The surface our nanobody covers is a largely hydrophobic patch, formed by helices and their adjoining loops, on a STAS domain-containing protein from Gammaproteobacteria. Every structure we look at is a prediction, and every effect on binding is computed from those models rather than measured.

Here is the target: MSISSDLNNNALVIHIEEEFNFHCQAEFRQAYEEKIQSDTSGITIDFLRTRYIDSASLGMMLILREYVGKHCQAQENRIELVNCTRDVIEILRVTNFEKLFLLK

And here is the starting nanobody: QVQLVESGGGLVQAGGSLRLSCGASGTISGIILMGWYRQASGKQRELVASIFFFGLIEYADSVKGRFTISRDNAKNTVYLQMNSLKPEDTAVYYCKAVTLRSARPRRYWGQGTQVTVSS

Modelled complex:
Amino acid sequence: MSISSDLNNNALVIHIEEEFNFHCQAEFRQAYEEKIQSDTSGITIDFLRTRYIDSASLGMMLILREYVGKHCQAQENRIELVNCTRDVIEILRVTNFEKLFLLK
Amino acid sequence: QVQLVESGGGLVQAGGSLRLSCGASGTISGIILMGWYRQASGKQRELVASIFFFGLIEYADSVKGRFTISRDNAKNTVYLQMNSLKPEDTAVYYCKAVTLRSARPRRYWGQGTQVTVSS
């Protein structure tokens, strides 16, 4: 239940936990809002430890996309999603998130 | 579990307009996205427009500025307003819904409605 983030060389990486659901809302918001600076130029969401996402977590990702577009140099359409499992990728694809984020 | 019923197709002259409707029924809790796809004869089914129930809307480039997707939450219905129709818009238009429950996505399709645009 612990979302963390690291900002290095103007690139933010947000590390999601095993379950990315509604209960993560405050932690997820805090992880990027505390660290994004006006010169932040890259945003990555790391799903390495993530087994489970739901509709609330998809909504939270869209809120991050909007925040990035308003607050920093990173482009909202170039937020990277990394280390997704096959199940997470399936959800992202059937919901057309691959048009809004970069699946790596 | 989800049934989708399209309506509003038909024959129209180039430059004309049509409004498609898609009503969802059944176990509709958990729908997170609805949208329209089309398939012209001999071609692959392609996205036309989608509306995410959190408010995000996507359009295919070929229809931007001409087509508008909208949603009536109270009736679980999405609409596609198609203006300035061209012969290349001729296709069967399918409604799609996606549910997500307990991280299990499911796709549902309607049976399709024919749109024919004459020159």
């Amino acid at each position: 239940m612990s979302i963390s983030s690291d900002l290095n060389n103007n690139a933010l990486v947000i590390h999601i936990e095993e379950e990315f659901n509604f209960h993560c809302q405050a932690e997820f918001r805090q992880a990027y809002e505390e660290k994004i600076q006006s010169d932040t130029s890259g945003i990555t969401i790391d799903f390495l430890r993530t087994r489970y996402i739901d509709s609330a977590s998809l909504g939270m990702m869209l809120i991050l996309r909007e925040y990035v577009g308003k607050h920093c140099q990173a482009q909202e359409n170039r937020i990277e999603l990394v280390n997704c499992t096959r199940d997470v990728i399936e959800i992202l694809r059937v919901t057309n998130f691959e048009k809004l984020f970069l699946l790596k | 579990q989800v049934q989708l019923v399209e309506s509003g197709g038909g024959l129209v002259q180039a430059g004309g307009s049509l409004r498609l409707s898609c009503g969802a029924s059944g176990t509709i809790s958990g729908i997170i996205l609805m949208g329209w796809y089309r398939q012209a004869s001999g071609k692959q089914r392609e996205l036309v427009a989608s509306i995410f129930f959190f408010g995000l809307i996507e359009y295919a480039d070929s229809v931007k500025g001409r087509f508008t997707i909208s949603r009536d939450n109270a009736k679980n219905t999405v609409y596609l307003q198609m203006n300035s129709l061209k012969p290349e818009d001729t296709a069967v238009y399918y409604c799609k819904a996606v549910t997500l429950r307990s991280a299990r996505p499911r796709r549902y399709w309607g049976q399709g409605t024919q749109v024919t645009v004459s020159s």

Numbering runs sequentially along each chain, without an antibody scheme. Substitutions are always in the binder, and we compare each mutant with the reference, the best design so far.

## L33A and L56I

We begin by shortening L33, a CDR1 residue touching target T95, and reshaping L56, which reaches target L62 and L100 from CDR2. The pair is expected to reduce affinity. No reliable pose emerges, so we cannot tell which substitution is responsible.

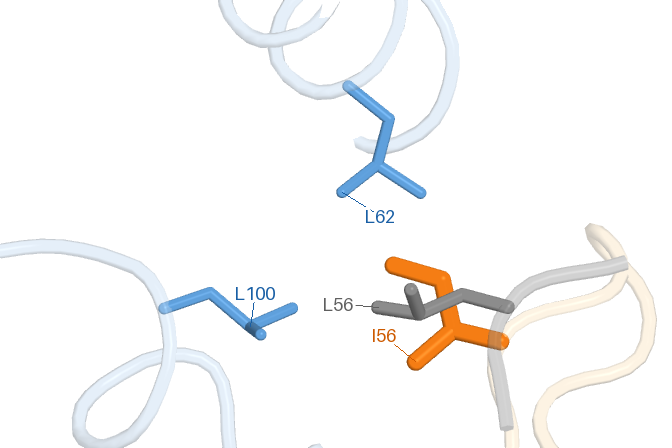
L56I beside target L62 and L100, with the old side chain gray, the new one orange and target residues blue. Each close-up shows one of several predicted models, with close polar atoms joined by dashes; the text follows the consensus of the predictions, so the two can differ.

## I32P and F52W

In CDR1, I32 rests against target T95, while F52 in CDR2 meets target L58, L62, T95 and F97. Making them proline and tryptophan is computed to be unfavorable. The pose is uncertain; proline might distort its loop, or tryptophan might crowd the interface.

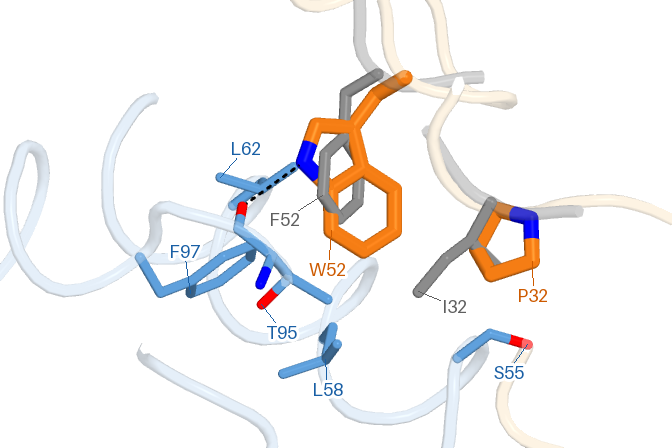
F52W and I32P with target L58, L62, T95 and F97.

## F52P

Now only F52 changes, giving up its ring against that same hydrophobic cluster. Proline here is expected to reduce affinity. There is no dependable complex to inspect, but its short reach and constrained backbone are plausible causes.

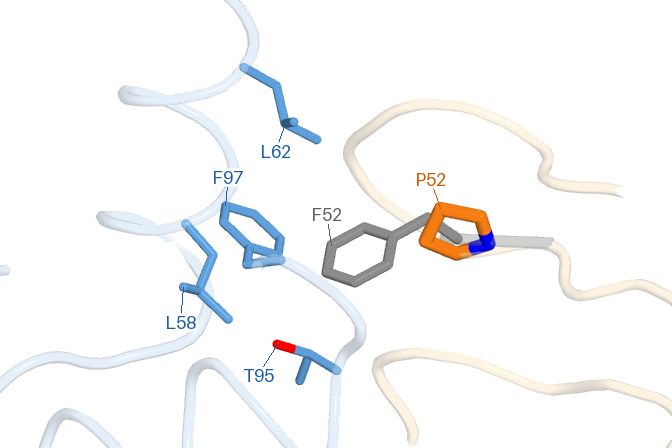
F52P, laid onto the earlier design's pose, near target L58, L62, T95 and F97.

## I32M and F52M

Flexible methionines replace both I32, beside target T95, and F52, at the cluster. Predicted affinity is essentially unchanged. M32 adds target S55 and L58, while M52 keeps only F97. Binder S50 gains a hydrogen bond to target N96, and binder F54 leaves target S55. Gains and losses may cancel.

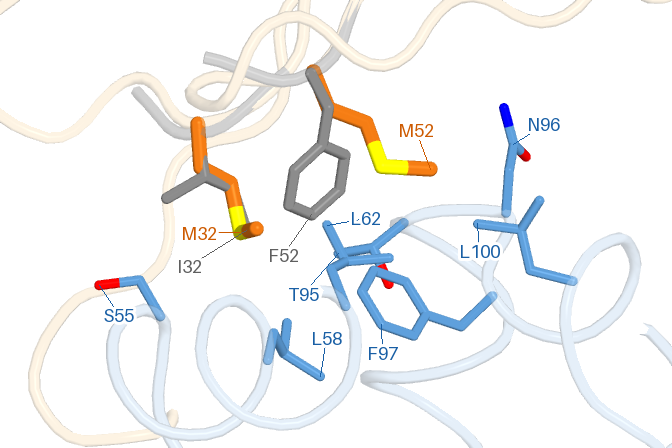
F52M and I32M among target S55, L58, L62, T95 and F97.

## F52W

On its own, tryptophan enlarges the ring that faces target L58, L62, T95 and F97. The computed effect is neutral. W52 trades target L58 for N96 and L100, and hydrogen bonds to the T95 backbone. Since it fits, I32P becomes the likelier culprit in the earlier pair.

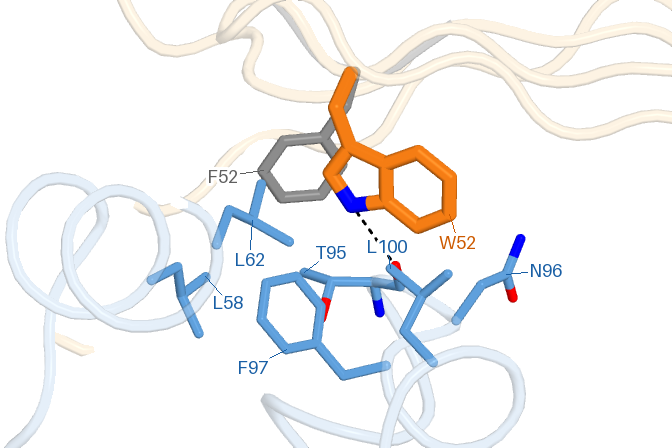
F52W with target L62, T95, N96, F97 and L100.

## F52L and F54W

Here F52 shrinks at the cluster, while its CDR2 neighbor F54, lying over target S55, G59 and L62, grows. We expect about the same affinity. L52 retains only target F97, W54 adds target L58, and the bond from binder S50 to target N96 reappears. A ring at position 52 seems dispensable.

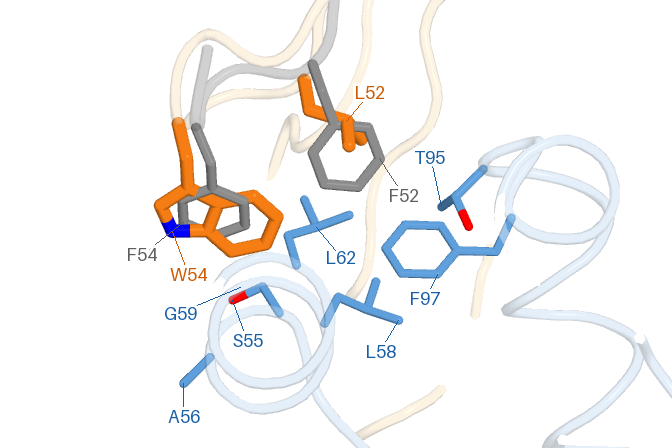
F54W and F52L near target S55, L58, G59, L62 and F97.

## I32S

A small polar serine takes the place of I32 against target T95. This is computed to be unfavorable. The model cannot place the binder with confidence, and since methionine was tolerated in a pair, the position may need a sizeable nonpolar side chain.

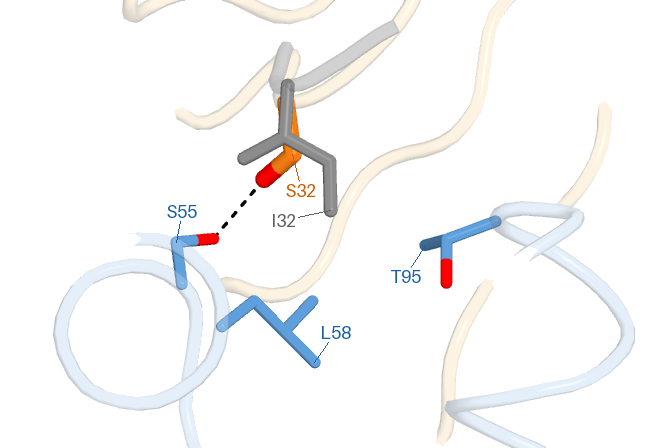
I32S near target S55, L58 and T95.

## V98M

Moving to CDR3, we lengthen V98, which touches target V94. The substitution is expected to reduce affinity. With no trustworthy pose, we can only suggest that this spot suits a compact side chain.

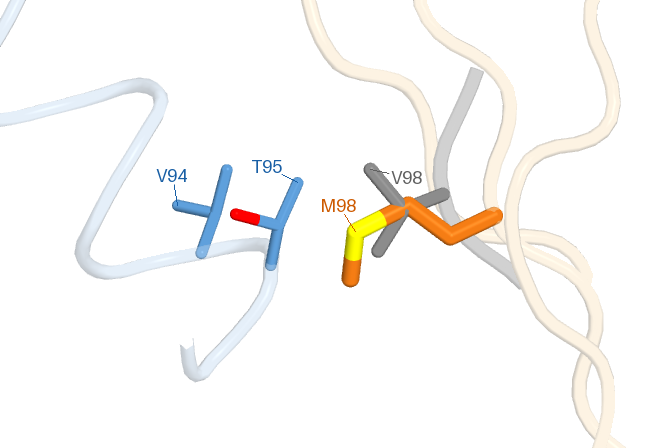
V98M beside target V94 and T95.

## F52Y

Tyrosine adds a hydroxyl to F52 where it meets target L58, L62, T95 and F97. Computed affinity hardly moves. Y52 hydrogen bonds to the target's T95 backbone and touches F97 and L100, while binder L56 loses target L100. The new bond perhaps just offsets lost packing.

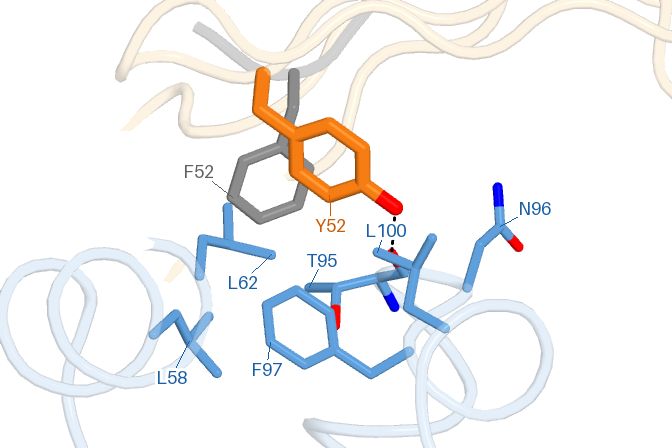
F52Y with target T95, F97 and L100.

## F52L and R107Q

Leucine again replaces F52 at the cluster, now alongside glutamine for R107, a CDR3 residue that forms a salt bridge with target E90 and touches V94. Together they are expected to enhance affinity, and both enter the reference.

L52 keeps target F97, Q107 keeps target V94, and binder S50 bonds to target N96. The salt bridge goes, as does binder P105's contact with target V94. These contacts do not explain the gain, and neither substitution is tested alone.

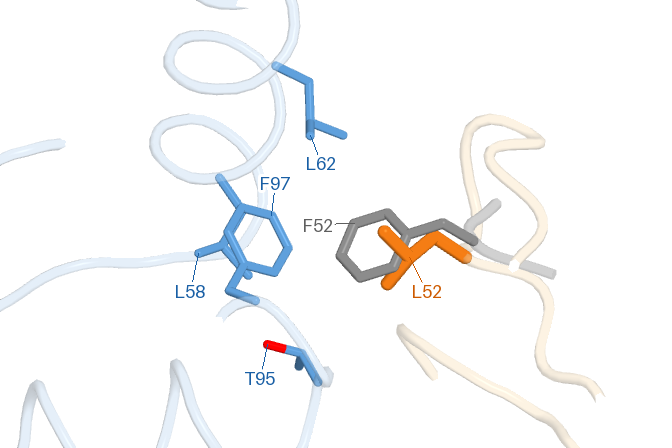
F52L with target L58, L62, T95 and F97.

## Q107T

Next we shorten the new Q107, which lies against target V94. The change is computed to be neutral, so glutamine stays. T107 only grazes target V94, suggesting that this contact contributes little.

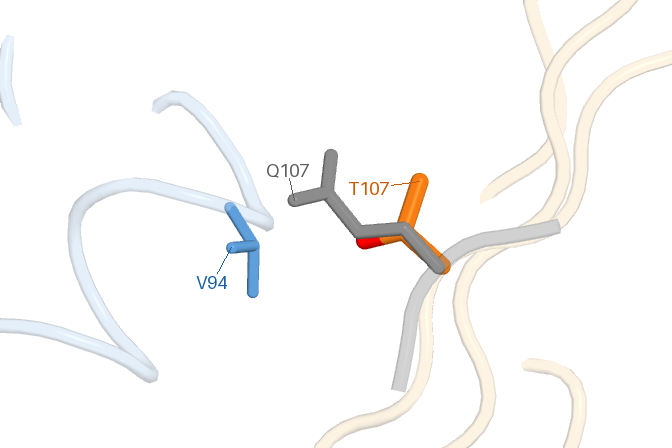
Q107T beside target V94.

## I32L and P105K

I32, at target T95, becomes its isomer leucine, and P105, touching target E90 and I91 from CDR3, becomes lysine. This mutant is expected to reduce affinity sharply. No convincing pose is found. Losing proline's rigidity or isoleucine's shape could matter, but we cannot separate them.

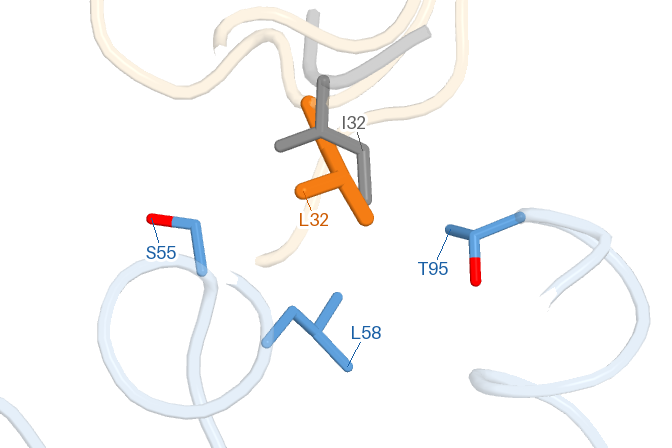
I32L near target S55, L58 and T95.

## E58I

In CDR2, E58 holds a charged side chain against target L100. Isoleucine here is computed to be favorable and is carried forward. I58 keeps that contact, and binder P105 regains target V94. A hydrocarbon probably suits the neighboring leucine better than a carboxylate, which is costly to remove from water.

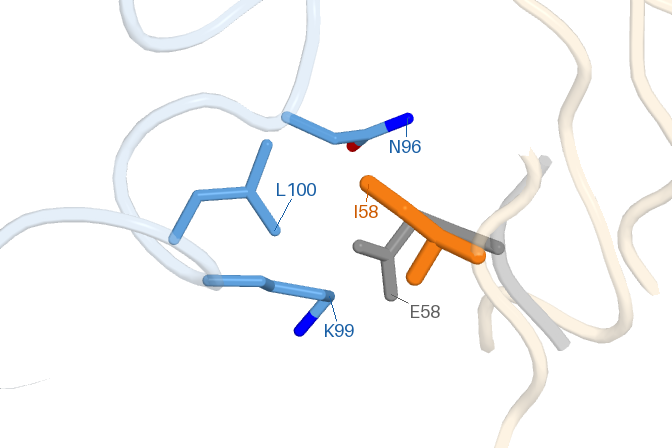
E58I with target N96, K99 and L100.

## F54W

We now enlarge only F54, which in this reference touches target S55 and G59. No appreciable change in affinity is expected, and the reference stands. W54 adds target L58 and L62, while binder P105 loses target V94. Extra coverage here apparently buys little.

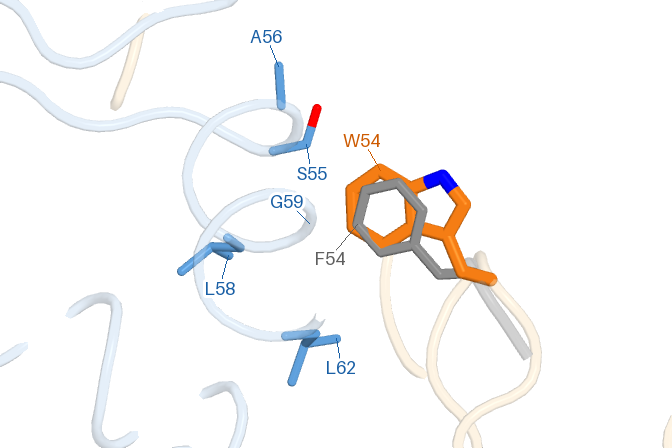
F54W over target S55, L58, G59 and L62.

## F54N and I57K

Two CDR2 residues turn polar: F54, over target S55 and G59, and I57, which has no consistent target contact. The combination is computed to be favorable, giving us a new reference.

N54 just brushes target L62, and K57 makes no lasting contact. Binder L52 picks up target L62 as binder L56 lets it go, and binder P105 loses target V94. The loop may settle differently, but the contacts offer no clear explanation or way to divide the credit.

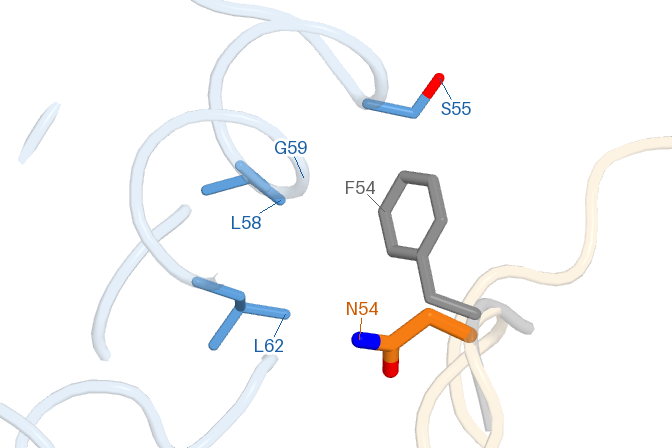
F54N near target S55, L58, G59 and L62.

## A103I

A103 in CDR3 touches the target's loop residue Y52. Enlarging it to isoleucine is expected to reduce affinity. I103 adds target D87 and I91, and binder P105 regains target V94, but binder L52 loses target L62. The added bulk may shift the binder, or sit poorly beside the charged aspartate.

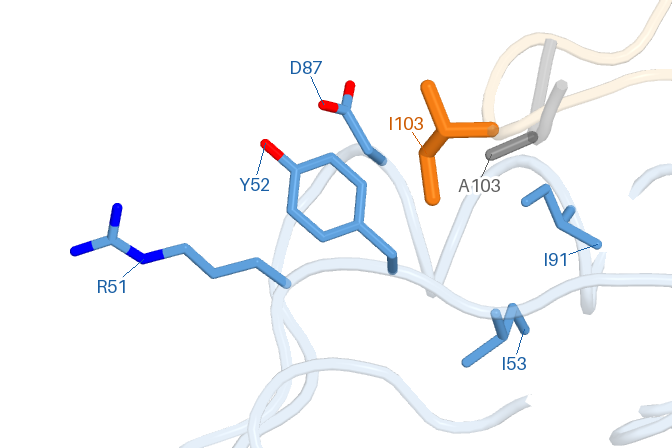
A103I with target Y52, D87 and I91.

## L56Y

Back in CDR2, tyrosine replaces L56, which now touches only target L100. The substitution is expected to enhance affinity, and we keep it. Y56 spans target L62 and L100 and hydrogen bonds to target R65, so its ring and hydroxyl probably each find a suitable partner. Meanwhile binder F53 moves from target L58 to S55, binder L52 loses target L62, and binder A103 leaves target Y52.

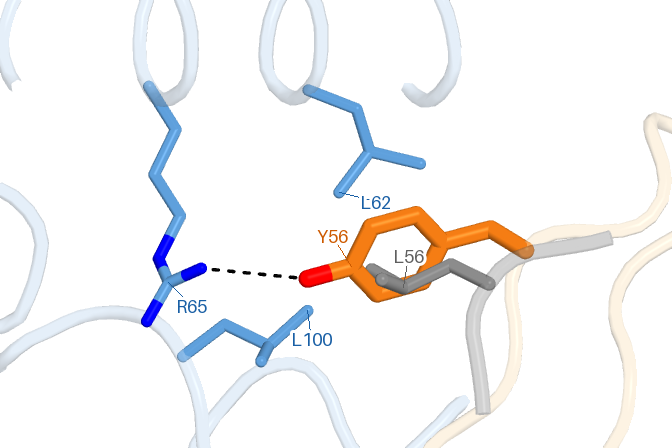
L56Y with target L62, R65 and L100.

## The design and its target

The best design overall carries F52L, F54N, L56Y, I57K, E58I and R107Q. Its interface is modelled with confidence, and it is computed to be far more favorable than the start.

Its sequence is: QVQLVESGGGLVQAGGSLRLSCGASGTISGIILMGWYRQASGKQRELVASILFNGYKIYADSVKGRFTISRDNAKNTVYLQMNSLKPEDTAVYYCKAVTLRSARPRQYWGQGTQVTVSS

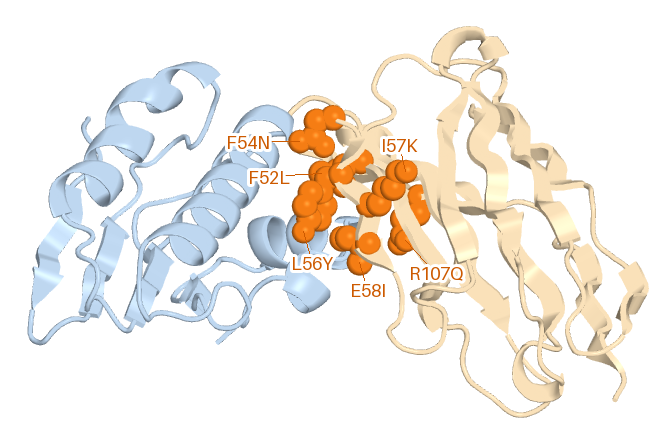
The final complex, with the target pale blue, the binder pale orange and side chains that differ from the start as orange spheres.

So what does this target want? The predictions favor nonpolar cover for its L62, F97 and L100, supplied by binder L52, Y56 and I58, with polar partners alongside. Binder Y56 hydrogen bonds to target R65, binder Y37 and S50 to target N96, and binder K96 to the backbone of target V94. Across the rest of the patch, they favor keeping binder I32 and L33 against target T95, a compact V98 against target V94, and binder L100 and P105 against target I91.

Position 52 accepts several sizeable side chains, and neither a ring at 54 nor the salt bridge from 107 appears necessary. The predictions argue against proline at 52, serine at 32, a charged glutamate at 58, methionine at 98 and isoleucine at 103. They also advise caution with L33A, L56I, I32P, I32L and P105K, each computed to be unfavorable only as part of a pair.